The target is a bacterial arsenate reductase (glutaredoxin), with this sequence: MEKVIIWHNPRCRKSREGLNYLKEKGIEPVIFDYLKEGIPADELADLIKKSGLPVEAFIRSNEKEYRELGLKGKSLTAEEFARIAANHPRLLQRPIVVYGDRVVLARPASEIDKLFT

The starting binder is a nanobody, numbered sequentially along its chain: QVQLQESGGGLVQAGGSLKLSCTASGLTDDTFVLGWFRQIARKKREFVASINRYVGFTNYLDSVKGRFIISRDDAKNTLYLQMNSLKPEDTAVYYCAAFNRIPPGYTEDTADYWGQGTQVTVSS

Structure prediction before any mutation:
């Protein structure tokens, strides 16, 4: 049986809301604390592409590092952003919830319903 | 103390297979990645494969994708590398490695712990 994975930041309210939403549906996800463990760039690139969302949806443009790296106005591929995020994990939008080939940004948490059609 | 011990190396003809093992002791919950590197002749150790202990993400050197399979057995604290379709270019000392964090890139400088190595020799 495929597992649900949540890319989680426990200090982020939206990330906690996403985790709680899964638990309220009776789902115990694998919790990936990517700030603690680090970001696997190839896996992130793959899930961005699977999501069908623009790369920009995964970028936290209000972060100090966004300005410092000069990212405004740049058109980044999933692979390019994933390498940047691996070195600057605070740039990654969260929570990301993955179920097989289905990927959502759970902002709001009800986006999780799309994983289960 | 984290300790890593490789086994399973040997001599094999091209096209053959070997399965390497690495027993690990002293791993903490914050040792997030296990992997394999290899050293060809007098070069730096190059990354071969990795596996994340909890979420199971894997990575492979491009030249070994589809031929090598990394896996682990949690109950035995053992990491494996199944090496299929071996080529003479795969001849190297293979090292088990462990990481306290997923690194931005896998180079020999990014691993926190190392085994002693096991020789794999692939003849023509």
């Amino acid at each position: 049986m495929e597992k649900v994975i949540i890319w989680h930041n426990p200090r982020c309210r939206k990330s906690r809301e996403g985790l709680n939403y899964l638990k309220e549906k009776g789902i115990e996800p694998v919790i990936f604390d990517y700030l603690k463990e680090g970001i696997p760039a190839d896996e992130l690139a793959d899930l961005i592409k699977k999501s069908g969302l623009p790369v920009e949806a995964f970028i936290r443009s209000n972060e100090k590092e966004y300005r410092e790296l000069g990212l405004k106005g740049k058109s980044l591929t999933a692979e390019e952003f994933a390498r940047i995020a691996a070195n600057h994990p605070r740039l990654l939008q969260r929570p990301i919830v993955v179920y097989g080939d289905r990927v959502v940004l759970a902002r709001p948490a009800s986006e999780i319903d799309k994983l289960f059609t | 103390q984290v300790q890593l011990q490789e086994s399973g190396g040997g001599l094999v003809q091209a096209g053959g297979s070997l399965k390497l093992s690495c027993t690990a002791s002293g791993l903490t919950d914050d040792t997030f990645v296990l992997g394999w590197f290899r050293q060809i002749a007098r070069k730096k150790r190059e990354f071969v494969a990795s596996i994340n202990r909890y979420v199971g993400f894997t990575n492979y050197l491009d030249s070994v994708k589809g031929r090598f399979i990394i896996s682990r057995d949690d109950a035995k604290n053992t990491l494996y590398l199944q090496m299929n379709s071996l080529k003479p270019e795969d001849t190297a000392v293979y090292y088990c490695a462990a990481f306290n964090r997923i690194p931005p890139g896998y180079t020999e400088d990014t691993a926190d712990y190392w085994g002693q190595g096991t020789q794999v020799t692939v003849s023509s």

All structures described here, and all gains and losses in affinity, are estimated by computation and have not been measured.

What happens when the starting design, the first reference, receives p.Phe57Tyr in CDR2 and p.Arg101Glu in CDR3? Predicted affinity falls sharply, and the mutant has no reliable binding pose. In the reference, binder Phe57 rests against the target's Trp7, Phe32, Pro40 and Glu43, while Arg101 touches target Gly38. Tyrosine brings a hydroxyl to a largely nonpolar patch, and glutamate puts a negative charge near target Glu37. Either could be responsible.

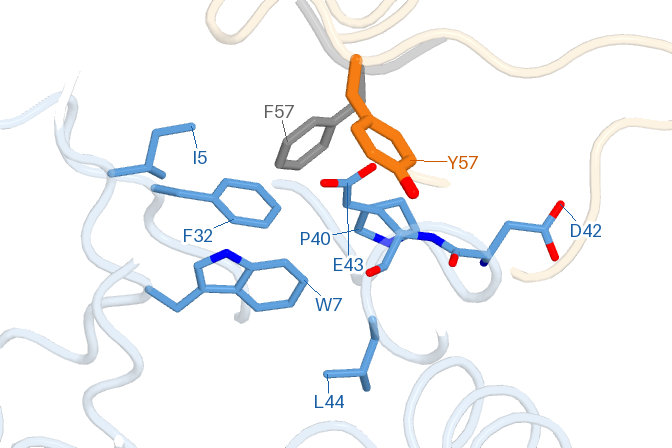
The p.Phe57Tyr replacement is overlaid on the reference pose near target Trp7, Phe32, Pro40 and Glu43, with the old side chain gray, the new one orange and target residues blue. Here and below, any dashes link polar atoms that lie close in one sampled model; the text counts only contacts that most of the models share.

How does p.Asn52Gln in CDR2 fare together with p.Arg101Val? The pair is predicted to be strongly deleterious. Binder Asn52 normally forms a hydrogen bond with target Glu37, but this mutant cannot be placed on the target with confidence. Glutamine's extra carbon may misalign that bond, while valine lacks the reach and positive charge of Arg101. The two effects cannot be separated.

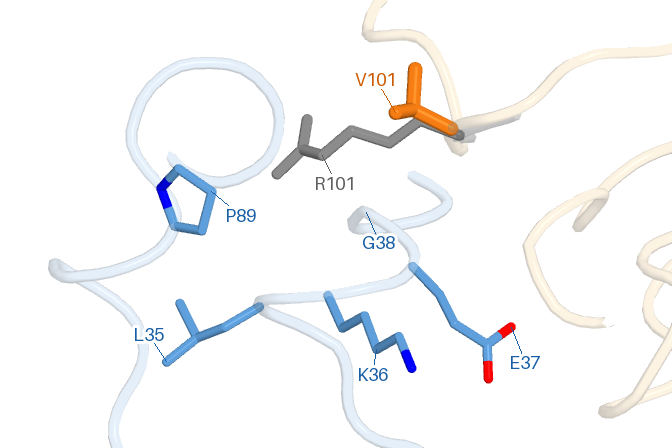
The p.Arg101Val replacement is superimposed on the reference pose beside target Leu35, Lys36, Glu37 and Gly38.

What does p.Ile102Ala in CDR3 do on its own? It is expected to enhance affinity, and this mutant becomes the reference. Binder Ile102 lay against target Phe32, Glu37, Gly38 and Pro40. Alanine keeps only the packing on Gly38 and the backbone-to-backbone hydrogen bond with Glu37. Elsewhere, binder Asn59 gains packing against target Asp42, and Arg101 leaves Gly38. Lost side-chain contacts do not readily explain a gain, but removing a branched residue may let the loop settle more comfortably.

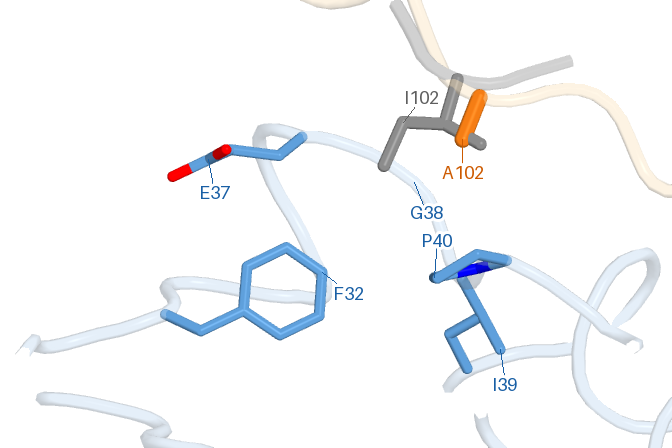
The p.Ile102Ala replacement is shown with target Phe32, Glu37, Gly38, Ile39 and Pro40.

With Ala102 in place, what follows from p.Tyr54Phe and p.Phe57Ser, both in CDR2? A large drop in affinity is predicted, with no dependable pose. Binder Tyr54 has no consistent contact with the target, whereas Phe57 now covers target Ile5 as well as Trp7, Phe32, Pro40 and Glu43. A small, polar serine would leave most of this surface uncovered. That makes it the likelier cause, although the replacement at 54 is not tested alone.

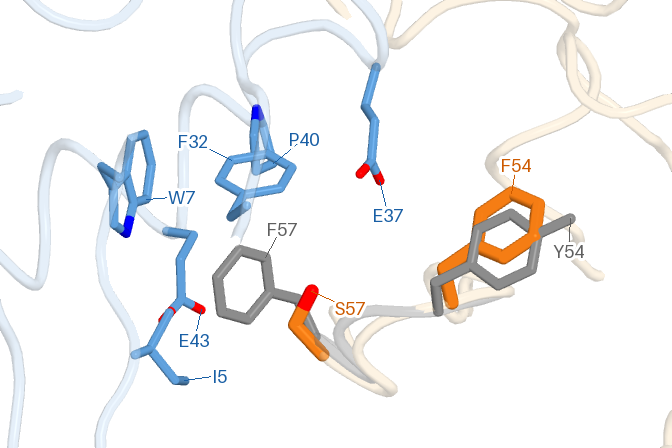
The p.Tyr54Phe and p.Phe57Ser replacements are overlaid on the reference pose near target Ile5, Trp7, Phe32, Glu37 and Pro40.

What is the effect of combining p.Phe32Tyr in CDR1 with p.Phe57Lys? This mutant is expected to reduce affinity greatly, and its position on the target is uncertain. The binder's Phe32 ordinarily lies against target Lys36 and Glu37, where an added hydroxyl might not fit. Lysine at 57 could in principle pair with target Glu43, but it would also trade a flat ring for a flexible, charged chain over hydrophobic residues.

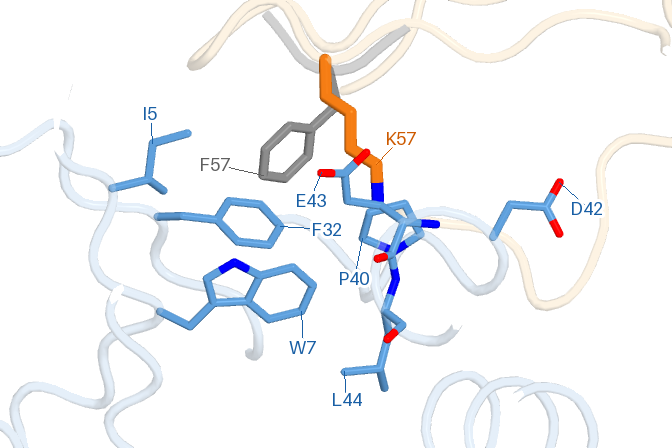
The p.Phe57Lys replacement is set on the reference pose among target Ile5, Trp7, Phe32, Pro40 and Glu43.

How do the neighboring replacements p.Arg101Ala and p.Ala102Val affect the design? They are predicted to be highly deleterious. In the reference, binder Arg101 donates hydrogen bonds to the backbone of target Leu35 and Lys36 and lies along Glu37. Alanine merely grazes Glu37. Val102 keeps the backbone bond and the Gly38 contact and adds packing on Glu37 and Pro40, but three other binder contacts disappear: Val55 with Ile5, Asn59 with Asp42, and Pro104 with Ala86. Losing the bonds from 101 and restoring a branched residue at 102 may both contribute.

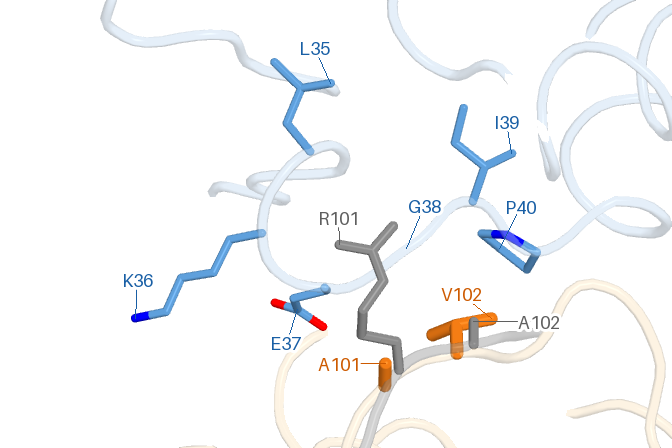
The p.Arg101Ala and p.Ala102Val replacements appear beside the target stretch from Leu35 to Pro40.

What if p.Phe32Arg accompanies p.Phe57Ser? Predicted affinity falls steeply, and no convincing complex emerges. Arginine at binder position 32 might reach target Glu37, but it would also approach the positive charge of Lys36, against which the original ring packs. Serine again removes the ring at 57, so this mutant says little about the arginine itself.

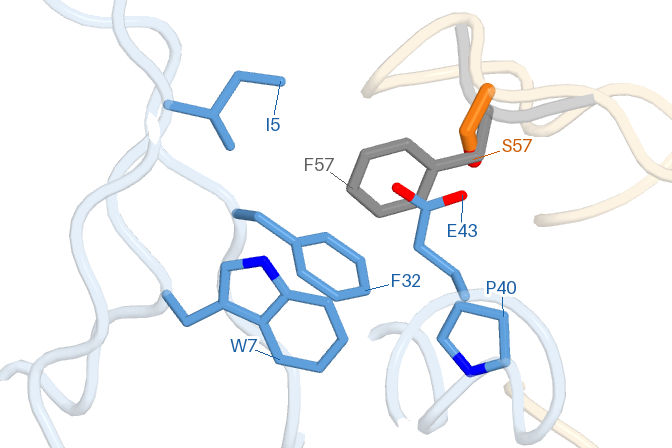
The p.Phe57Ser replacement is superimposed on the reference pose with target Ile5, Trp7, Phe32, Pro40 and Glu43.

What comes of p.Asn59Ser in CDR2 plus p.Pro103Ser in CDR3? The combination is predicted to be very deleterious and leaves the pose unresolved. Binder Asn59 both packs against and hydrogen-bonds to target Asp42, which a shorter serine may not reach. Pro103 only brushes target Ile39, so any cost of replacing it would more plausibly come from loosening the loop.

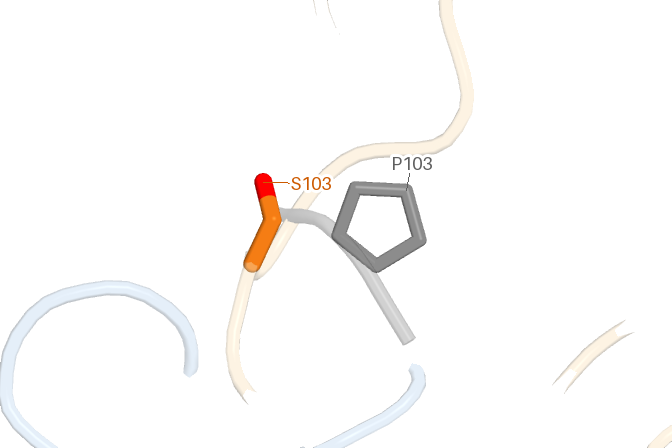
The p.Pro103Ser replacement is overlaid on the reference pose, with no target residue near enough to be drawn.

How does the single replacement p.Phe57Met compare with the reference? It is expected to reduce affinity severely, and no trustworthy pose is found. Here the effect belongs to position 57 alone. Methionine is hydrophobic and fairly large, so those properties appear insufficient. The target patch around Trp7, Phe32 and Pro40 probably suits the flat, rigid face of phenylalanine.

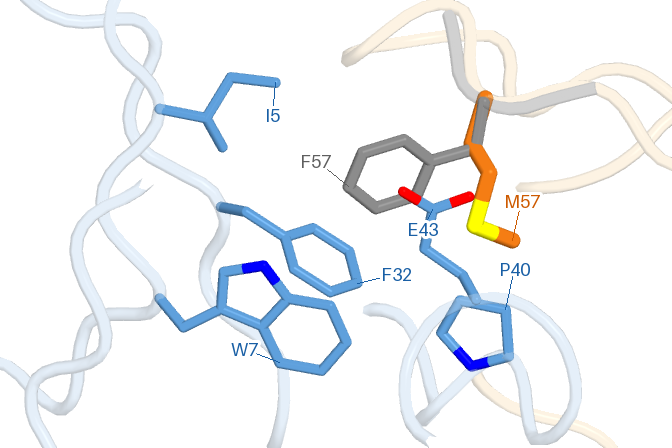
The p.Phe57Met replacement is placed on the reference pose next to target Ile5, Trp7, Phe32, Pro40 and Glu43.

What do p.Phe32Lys and p.Asn59His do together? Predicted affinity falls a long way, and the binding arrangement becomes uncertain. Lysine removes the binder's ring from target Lys36 and Glu37 and sets one positive charge near another. Histidine can form hydrogen bonds, but its ring may not meet target Asp42 as asparagine does. Phe57 is intact here, so keeping it is evidently not enough.

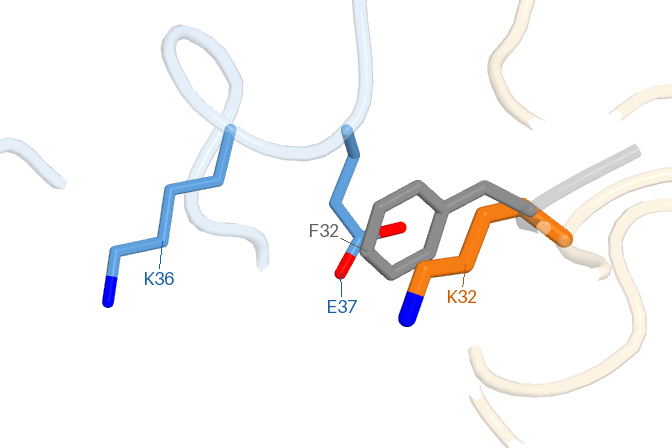
The p.Phe32Lys replacement is shown beside target Lys36 and Glu37.

What is the result of p.Pro104Leu in CDR3? This replacement alone is predicted to be strongly deleterious. Binder Pro104 sits against Ala86 and Asn87 in a target helix, while leucine keeps only Asn87. Binder Asn59 also loses its packing on target Asp42. The size of the effect suggests that proline helps shape the loop as well as providing a contact surface.

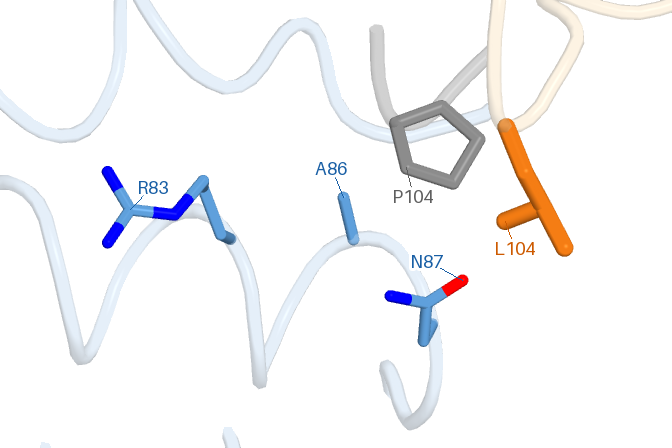
The p.Pro104Leu replacement is shown with target Arg83, Ala86 and Asn87.

How does the design respond to p.Arg101Lys with p.Ala102Trp? A large reduction in affinity is expected. Binder Lys101 makes only glancing contact with target Lys36 and Glu37, without arginine's hydrogen bonds. Trp102 retains the backbone bond to Glu37 and spreads over Gly38, Ile39 and Pro40, but binder Pro104 loses target Ala86. The bulky double ring may be displacing its neighbors, though this pair alone cannot show it.

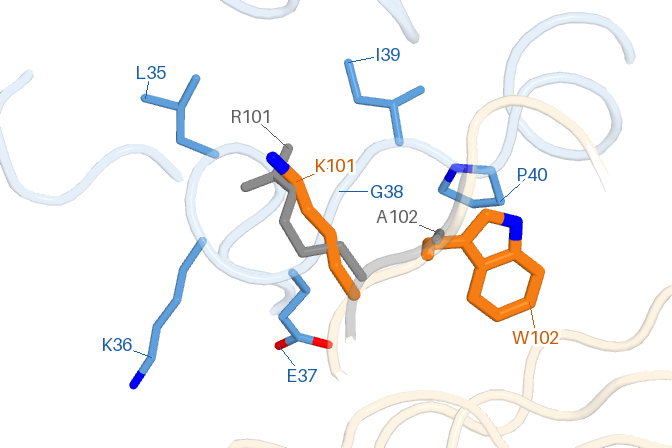
The p.Arg101Lys and p.Ala102Trp replacements are drawn against the target stretch from Leu35 to Pro40.

What happens when p.Arg101Lys is paired with p.Asn52Arg? Predicted affinity rises, and both replacements enter the reference alongside Ala102. Binder Asn52 was only skimming target Phe32. Arg52 forms a salt bridge with target Glu37, donates hydrogen bonds to the backbone of Glu37 and Gly38, and packs on Pro40. Lys101 keeps the bond to the Leu35 backbone and lies against Glu37 and Gly38, while binder Asn59 loses its packing on Asp42. Two long, positive side chains plausibly suit this acidic residue and the nearby carbonyls, but neither can be credited separately.

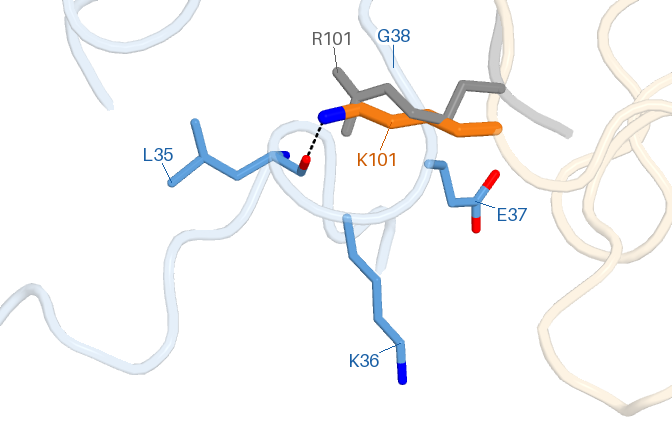
The p.Arg101Lys replacement is shown near target Leu35, Lys36, Glu37 and Gly38.

On this background, what do p.Asp30Ser in CDR1 and p.Phe57Leu do? They are predicted to be severely deleterious, with no well-defined pose. Binder Asp30 forms a salt bridge with target Lys36, which uncharged serine cannot reproduce. Leucine, like methionine, is hydrophobic but lacks the flat ring that covers the patch around target Trp7. Both losses could matter.

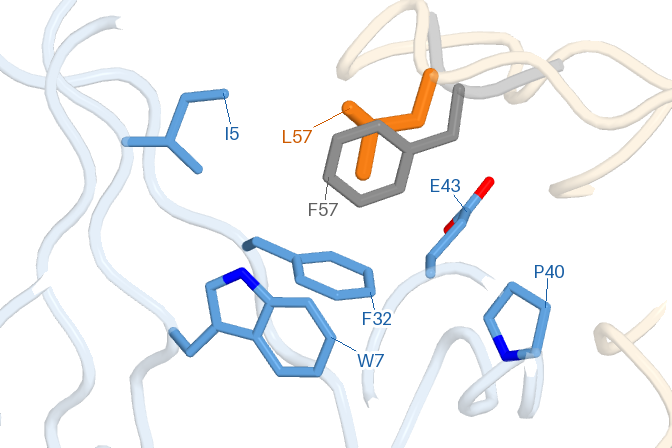
The p.Phe57Leu replacement is shown among target Ile5, Trp7, Phe32, Pro40 and Glu43.

What is the outcome of p.Arg52Asn together with p.Ala102His? The pair is predicted to be beneficial and becomes the reference. The restored Asn52 exchanges arginine's wider network for a hydrogen bond to target Glu37, and binder Lys101 loses its Leu35 bond and Gly38 contact. His102 keeps the backbone bond to Glu37 and packs against target Phe32, Gly38, Ile39 and Pro40, where alanine had been making no steady packing contact. This mutant differs from the earlier Lys101 and Trp102 mutant only at 102, so histidine is clearly favored over tryptophan in the predictions. Its smaller ring may fill the space without crowding it.

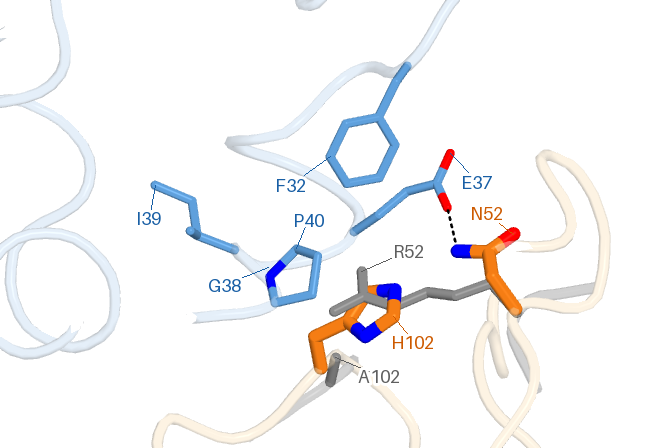
The p.Arg52Asn and p.Ala102His replacements are shown with target Phe32, Glu37, Gly38, Ile39 and Pro40.

This last reference is the best design overall. Its net replacements are p.Arg101Lys and p.Ile102His, its interface is modelled with confidence, and its predicted affinity is far above that of the starting design.

Its sequence is: QVQLQESGGGLVQAGGSLKLSCTASGLTDDTFVLGWFRQIARKKREFVASINRYVGFTNYLDSVKGRFIISRDDAKNTLYLQMNSLKPEDTAVYYCAAFNKHPPGYTEDTADYWGQGTQVTVSS

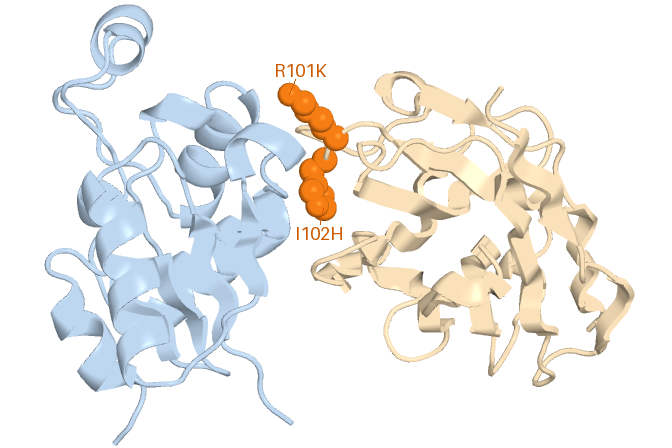
The whole final complex is shown with the target pale blue, the binder pale orange and the side chains that differ from the start as orange spheres.

What does this target want from a binder? The predictions favor phenylalanine at binder position 57, over the target's Ile5, Trp7, Phe32 and Pro40, with Val55 packing nearby. They also favor proline at 104 against the target helix at Ala86 and Asn87. Both positions are best left alone, since single replacements there carry large predicted costs.

Along the target stretch from Leu35 to Pro40, the predictions favor a long, positive side chain at binder position 101 and a backbone hydrogen bond from 102 to Glu37. Histidine at 102 gives the best design, and alanine is preferred to isoleucine. Position 52 accommodates asparagine beside His102, or arginine beside Ala102, each bonding to target Glu37.

Binder Asp30, Phe32, Asn59 and Pro103 are also worth keeping, though they are only ever replaced as part of a pair. The first three meet the target's charged Lys36, Glu37 and Asp42. The predictions argue against tryptophan at 102 and, less directly, against short or acidic residues at 101 and branched ones at 102.